Side-chain recognition between a minibinder and a tail fiber assembly protein

A methionine at the very start of the target chain offers a binder a long, flexible, nonpolar side chain to gather around. It belongs to a tail fiber assembly protein from Morganellaceae, here paired with a helical minibinder of 94 residues. All structures and shifts in binding described below come from computation, not experiment.

Target sequence: MKYFKNNLHEVFAYESDGSQDAFIEDNLIEITEKEALKITNPQLSKTQLIGIADSQKAHFLIEASDKMAPYQDAVDLGIATDKELAQLNAWKQYRVDLNRIDIATAPDIAWPEKPE

Starting binder sequence: SKAYKYPNFLVNKLLSLASLLGYVDEEAAKIVMKYLKEIVKAYPKDIEEGHKVADEALDEIIKRLKDKGLEVYAEKAELIKENHKNFVERVESQ

In silico complex, binder last:
Amino acid sequence: MKYFKNNLHEVFAYESDGSQDAFIEDNLIEITEKEALKITNPQLSKTQLIGIADSQKAHFLIEASDKMAPYQDAVDLGIATDKELAQLNAWKQYRVDLNRIDIATAPDIAWPEKPE
Amino acid sequence: SKAYKYPNFLVNKLLSLASLLGYVDEEAAKIVMKYLKEIVKAYPKDIEEGHKVADEALDEIIKRLKDKGLEVYAEKAELIKENHKNFVERVESQ
Repeated sequence: MKYFKNNLHEVFAYESDGSQDAFIEDNLIEITEKEALKITNPQLSKTQLIGIADSQKAHFLIEASDKMAPYQDAVDLGIATDKELAQLNAWKQYRVDLNRIDIATAPDIAWPEKPE
Repeated sequence: SKAYKYPNFLVNKLLSLASLLGYVDEEAAKIVMKYLKEIVKAYPKDIEEGHKVADEALDEIIKRLKDKGLEVYAEKAELIKENHKNFVERVESQ
């Protein structure tokens, strides 16, 4: 896609193949995708970045618990394979690493790599 | 006017959503950008086809975000869909 802006900081998007060029108003200024994303997502405050990181941490913790549940069931039943036990331990380590993340360092967070 | 025929708020809101998802899940951000491209392809030439494509794309965005467990962002997409529905109703009532 190619992107444009007007003098009111509104972003417009069109196909880059020229098929829509007749619809592009003459007063629009062409911008990059990077600039379009910056205009539509104005500079986030530190508080907003921490809030995003907090939501992401919560999401990753829930995902890890959901991934662990069937492996934990296999362990609890005494039928876990060596692979299933290794997966459970990898997700447990991932959850430990997540809980140690300091979201106050947002946006400079090194998220732990998911198992698998 | 052209503003009523092309709902530029979809472009701006979906770019904003994709930018936020870029901090969280790069694959989810790419999904939103893919469907934004589908909306852009449809809207300028045929407003009624644009309404259909946008509604379907927003439903798919919501579904895909929920499937990834990104409920907070799926709720943002649901608000975008509601705003688009209100836009369509306003345009059709004129």

At the outset, Leu36, Lys37 and Val40 of the binder's second helix surround that methionine, Met1. The first helix sets Tyr6, Asn8, Val11 and Asn12 along a target strand, and its Leu15 rests among target Tyr3, Val11, Leu37 and Thr40. Binder Ser16 and Ser19 hydrogen bond to the backbone of target Thr40 and to target Asn41, respectively. Each trial alters the best design so far, called the parent, and is compared with it.

Trial 1 combines S19A and A29K, and predicted affinity rises. Binder Ala19 still rests against target Asn41 but lacks the serine's hydrogen bond. In the second helix, Lys29 just reaches target Leu37, where alanine had no lasting contact. Alanine suits a helix better than serine, which may offset the lost bond, but neither change can be credited alone. Both are carried forward.

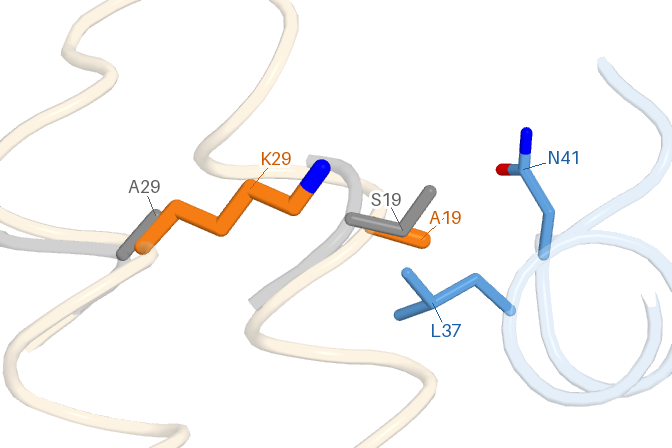
S19A and A29K beside target Leu37 and Asn41, with old side chains in gray, new ones in orange and target residues in blue. Throughout, dashed lines are the polar contacts of just the one model drawn; the description keeps to bonds found in a majority of the models.

Trial 2, P7V, outperforms the parent in silico and is kept. Neither residue at this first-helix position makes steady contact with the target. Elsewhere, binder Leu70, Glu71 and Val72 gain contact with target Phe60, His59 and Ser55, while losses include binder Tyr6's hydrogen bond to the backbone of target Ala13. Proline constrains the backbone and lacks an amide hydrogen, so replacing it plausibly lets the binder settle differently.

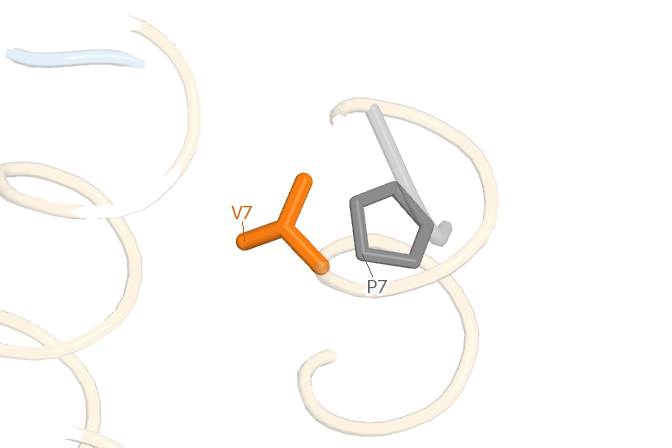
P7V, with no target residue near enough to be drawn.

With L15Y and L36Y in trial 3, predicted affinity falls steeply. The binder can no longer be placed reliably, so its new contacts are unknown. In the parent, Leu15 fits among target Tyr3, Val11, Leu37 and Thr40, and Leu36 lies against target Met1. A larger, hydroxyl-bearing ring may crowd either site. Neither change is kept.

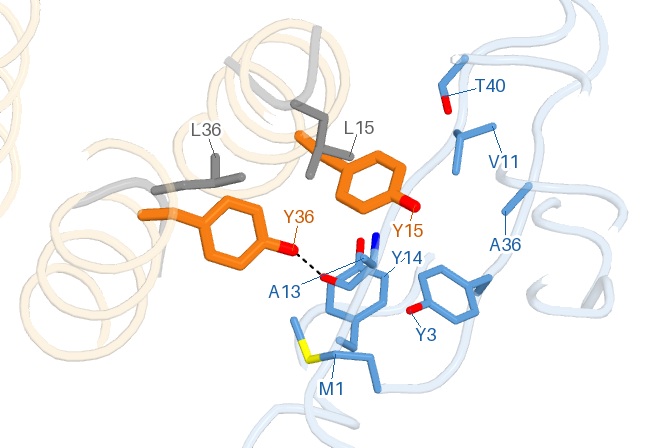
L15Y and L36Y with target Met1, Tyr3, Val11, Ala13, Tyr14, Ala36 and Thr40.

Trial 4 makes A19S and I31E, and the result outperforms the parent in silico. Restored binder Ser19 hydrogen bonds to target Asn41 again and also meets target Leu37. Position 31, in the second helix, stays clear of the target, and glutamate may suit it if it faces solvent. Both changes are kept, which suggests that Ala19 was dispensable.

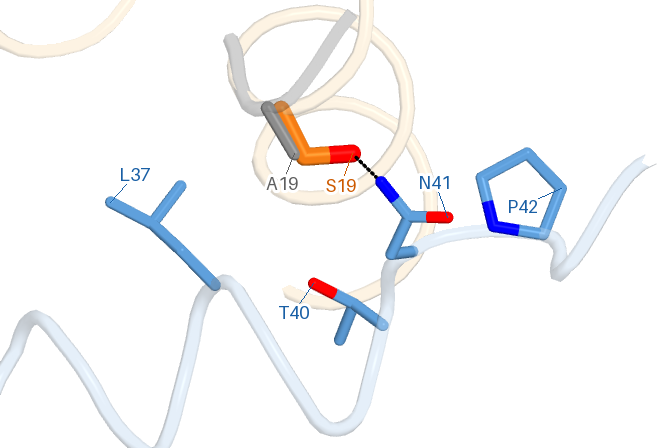
A19S with target Leu37, Thr40, Asn41 and Pro42.

Trial 5, pairing Y23F with V24E, underperforms badly in silico. In the parent's first helix, Tyr23 hydrogen bonds to target Asn41 and leans on target Pro107, while Val24 meets target Trp111. Both replacements only graze the target, and binder residues 68 to 70 lose contacts too. The missing hydroxyl and a charge placed beside an aromatic surface are both plausible causes.

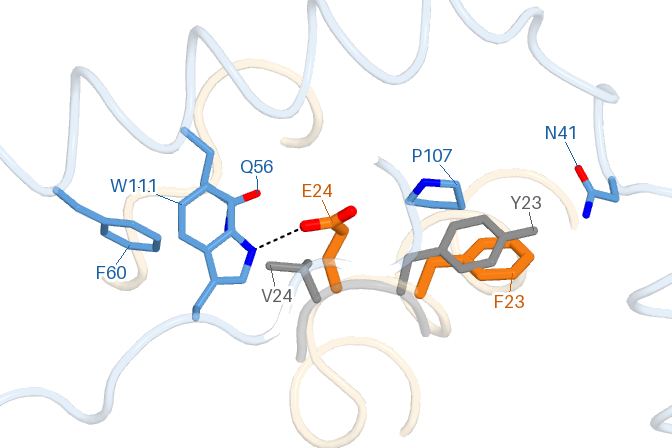
Y23F and V24E with target Asn41, Gln56, Phe60, Pro107 and Trp111.

In trial 6, Y4F and V24I raise predicted affinity. Early in the first helix, Phe4 retains the tyrosine's contacts with target Tyr14 and Phe23. Binder Ile24, one carbon larger than valine, keeps target Trp111 and reaches target Phe60 as well. Fuller packing against these rings is a reasonable explanation, although the two changes are not separated. This design becomes the parent.

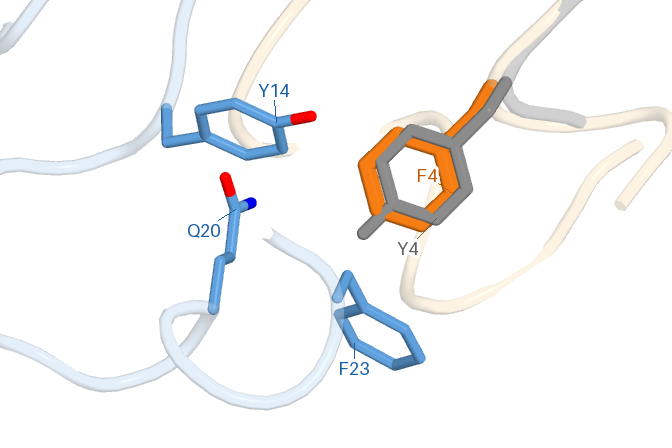
Y4F with target Tyr14, Gln20 and Phe23.

Trial 7 introduces I24L and M33S, and predicted affinity drops sharply. Binder Leu24 holds target Trp111 but loses Phe60, suggesting that the placement of the branch matters. In the second helix, Met33 lay against target Glu33, whereas the short Ser33 only brushes it and Met1. Binder Ser19 also loses its hydrogen bond to target Asn41. The parent stands.

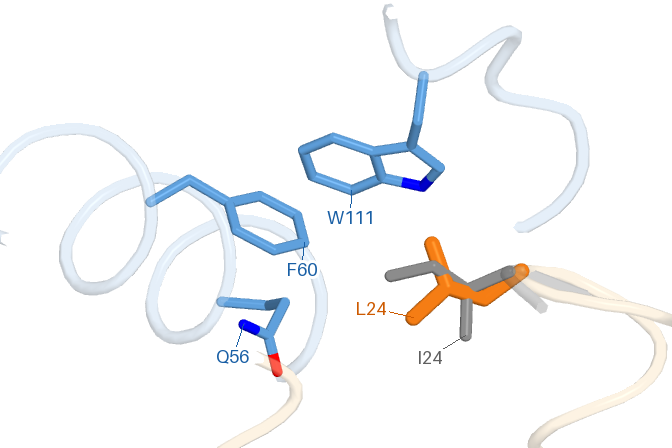
I24L with target Gln56, Phe60 and Trp111.

S16V and V72Q, in trial 8, underperform in silico by a wide margin. Binder Val16 still touches target Thr40 but has no hydroxyl to bond with its backbone. In the fourth helix, Val72 rested on target Ser55 and Gln56 and bonded to Gln56 through its own backbone, while Gln72 merely skims Ser55. Binder Leu15 also slips from target Tyr3 and Leu37, and new contacts elsewhere apparently fail to compensate.

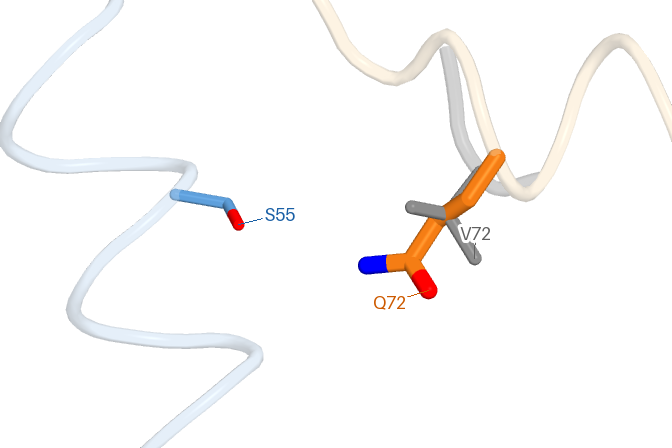
V72Q near target Ser55, with the old binder laid onto the new pose.

Trial 9 makes L36S alone, and predicted affinity is essentially unchanged. Binder Leu36 sat against target Met1, which serine scarcely reaches. Binder Met33 gains target Leu37, while the first helix sheds some packing. The leucine's contact with the methionine therefore seems to contribute little. The parent is retained.

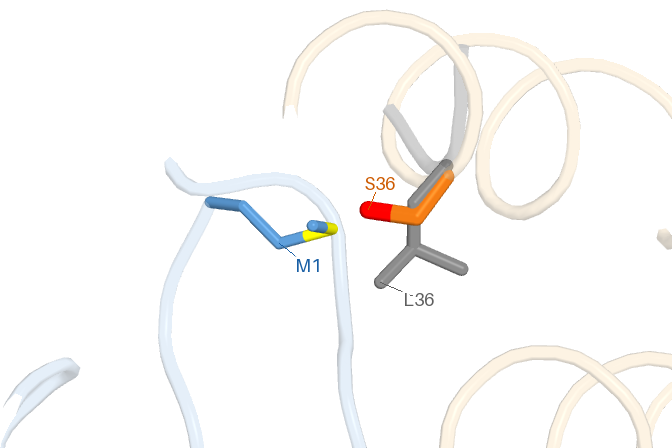
L36S beside target Met1.

In trial 10, L20V and K37V bring a large fall in predicted affinity. Leu20 of the first helix spans target Pro42 and Leu44, but the shorter valine reaches only Pro42. Binder Val37 touches target Met1, as the lysine did. Binder Ile24 and Leu70 both lose target Phe60. Reduced reach may be responsible, as may valine's weaker preference for helices.

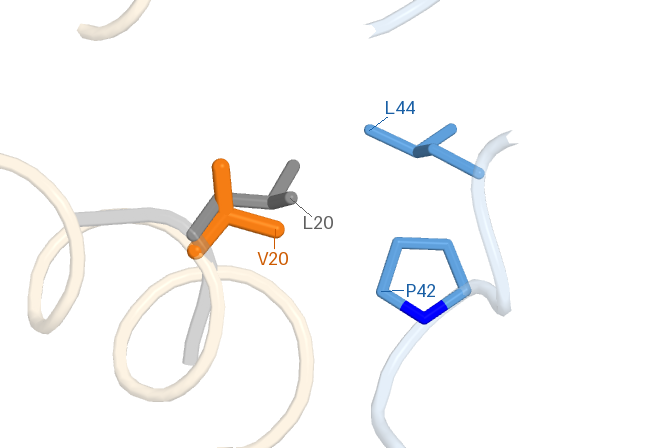
L20V with target Pro42 and Leu44.

Trial 11, with N12Y and V72Y, runs about level with the parent in silico. Binder Asn12 hydrogen bonded to the backbone of target Val11, whereas Tyr12 lies against target Thr40. At binder position 72, tyrosine trades target Ser55 and Gln56 for Ile52. New aromatic packing may balance the lost hydrogen bonds, or one change may mask the other. Neither is adopted.

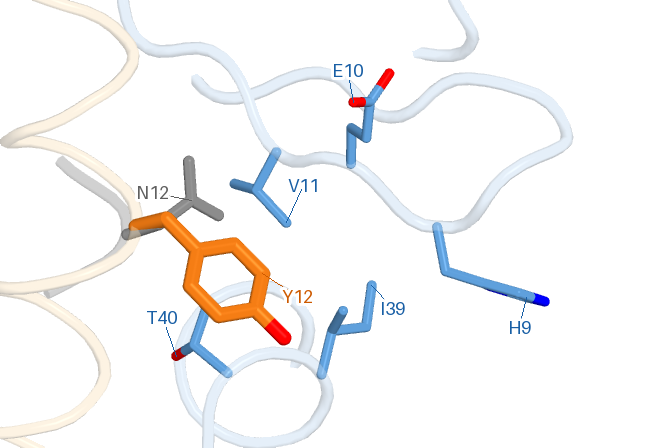
N12Y with target His9, Glu10, Val11, Ile39 and Thr40.

Trial 12 joins G69E to V72Q, and predicted affinity falls. The backbone hydrogen bond from binder loop position 69 moves from target Gln56 to His59, and the new carboxylate lies against target Glu63, where repulsion is likely. Binder Gln72 again makes only glancing contact with target Ser55, and Ile24 leaves target Phe60 and Trp111. Both designs containing Gln72 lose ground, though neither isolates it.

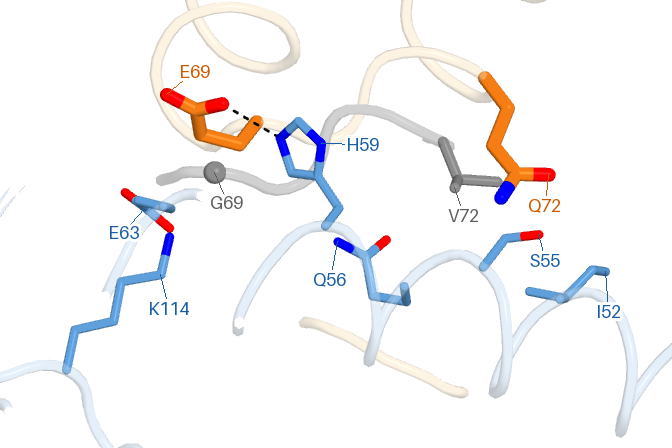
G69E and V72Q with target Ile52, Ser55, Gln56, His59, Glu63 and Lys114.

Trial 13 brings in V11W and I24F and greatly underperforms the parent in silico. No dependable bound arrangement emerges. In the parent, binder Val11 fits against target Val11 and Ala13, and binder Ile24 against target Phe60 and Trp111. Large rigid rings may overfill places suited to compact side chains, but there are no new contacts to confirm this.

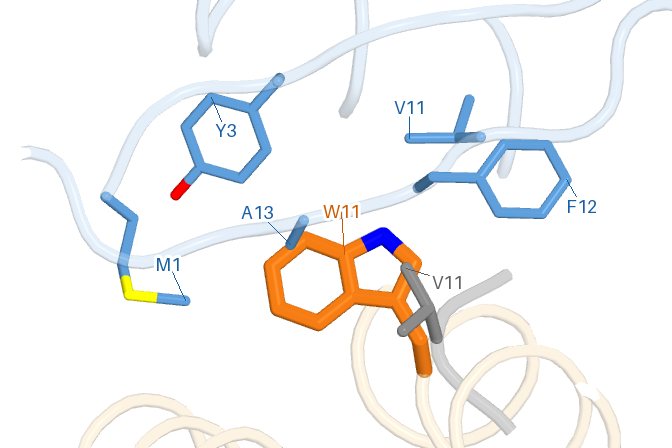
V11W with target Met1, Tyr3, Val11, Phe12 and Ala13.

After L20A and L36F in trial 14, predicted affinity is far lower. Binder Ala20 keeps target Pro42 but loses Leu44, as valine did. At binder position 36, phenylalanine leaves target Met1 for Tyr3 and Ala13. Despite some gains along the first helix, Ser19 loses its bond to target Asn41 and Ile24 loses target Phe60. A need for length at position 20 would fit both shortened variants.

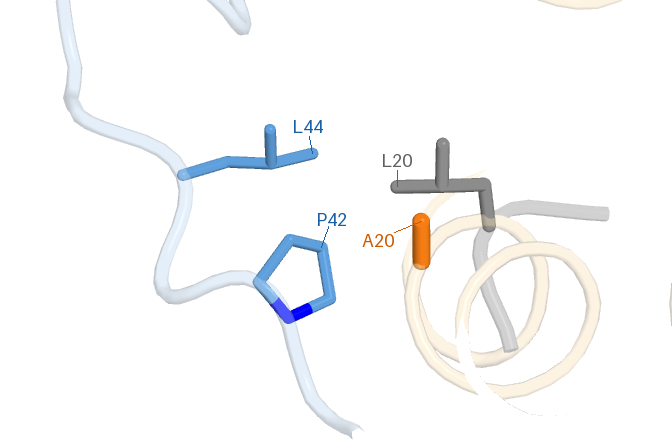
L20A with target Pro42 and Leu44.

Trial 15 tests S19K with K41R, and the pair underperforms heavily in silico. Binder Lys19 still touches target Leu37 and Asn41 but lacks the serine's hydrogen bond. In the second helix, Arg41 adds a salt bridge to the existing contact with target Glu15. Binder Ile24, Glu71 and Val72 lose contacts, perhaps because the long lysine holds the partners apart. A new salt bridge does not ensure a better design.

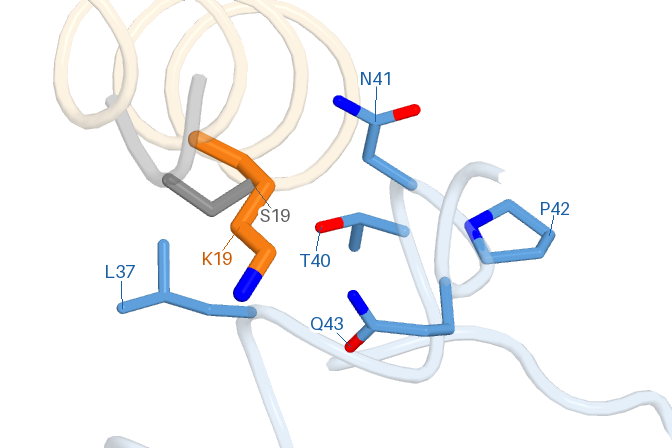
S19K with target Leu37, Thr40, Asn41, Pro42 and Gln43.

The single change Y73L in trial 16 lowers predicted affinity. Tyr73 of the fourth helix lay against target Gln56, while leucine only brushes target Ile52. Binder Leu70 picks up Gln56, but Ile24 loses both its aromatic partners and Lys68 its backbone bond to target Lys114. The tyrosine ring may help to position this whole region.

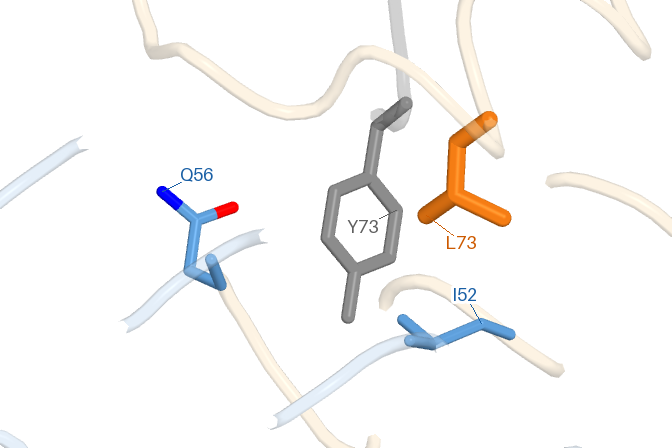
Y73L with target Ile52 and Gln56.

Trial 17, L36I, leaves predicted affinity about where it was, and the parent stays. Binder Ile36 gives up target Met1 and finds no steady partner, and binder Val11 loses target Val11. As with serine, giving up this contact with the methionine appears to cost little.

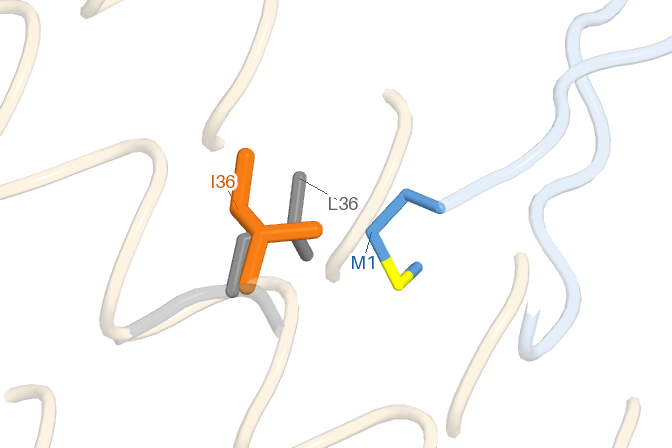
L36I beside target Met1.

Trial 18 makes Y23E, and predicted affinity falls a long way. Binder Tyr23 rested on target Pro107, whereas glutamate only grazes target Asn41. Neighboring Ile24 loses target Phe60 and Trp111, and binder Lys68 loses its bond to target Lys114. Aromatic rings pair well with proline, and a flexible, charged side chain probably cannot give the same support.

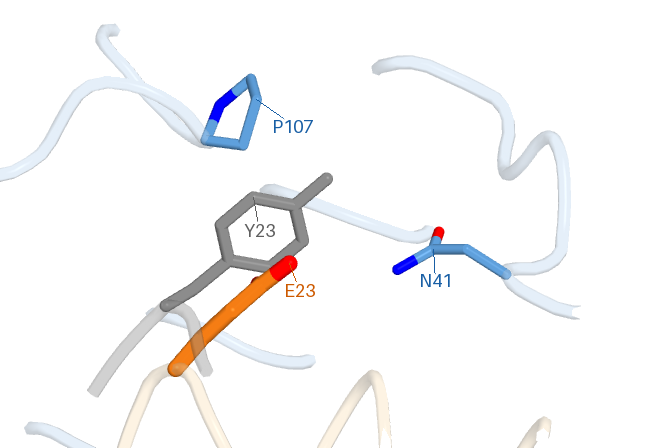
Y23E with target Asn41 and Pro107.

The best design is the one from trial 6, which carries Y4F, P7V, V24I, A29K and I31E, with Ser19 restored. It far outperforms the starting binder in silico, and its interface is predicted with confidence.

Final binder sequence: SKAFKYVNFLVNKLLSLASLLGYIDEEAKKEVMKYLKEIVKAYPKDIEEGHKVADEALDEIIKRLKDKGLEVYAEKAELIKENHKNFVERVESQ

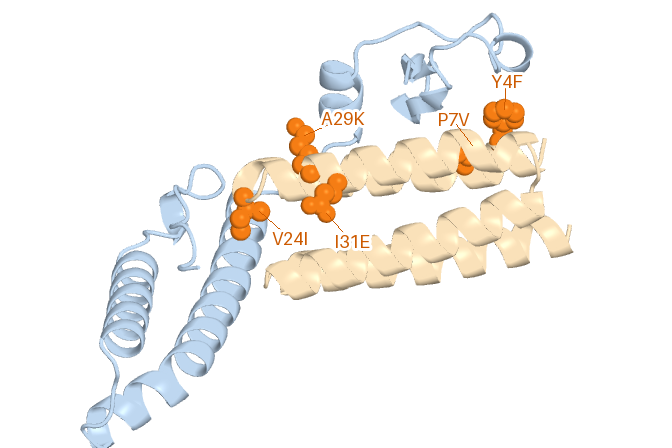
The whole final complex, with the target in pale blue, the binder in pale orange and side chains that differ from the start as orange spheres.

The predictions favor a binder whose first helix carries most of the interface with closely fitted side chains. These are an aromatic ring at position 4 for target Tyr14 and Phe23, a compact Val11 on the target strand, Leu15 among target Tyr3, Val11, Leu37 and Thr40, and Leu20 spanning target Pro42 and Leu44. Small hydroxyl-bearing residues at binder positions 16 and 19 supply hydrogen bonds to target Thr40 and Asn41. Farther along, binder Tyr23 covers target Pro107 and Ile24 bridges target Phe60 and Trp111, while binder residues 68 to 73 add packing and backbone bonds around target Gln56.

The firmest evidence, from single changes, favors Tyr23, Tyr73 and valine over proline at binder position 7, and shows that position 36 tolerates serine or isoleucine. The other preferences rest on paired changes and are less certain. With that reservation, the predictions favor avoiding bulky rings at binder positions 11, 15 and 24, shorter side chains at 20, a long one at 19, glutamine at 72, and negative charge at 23, 24 or 69.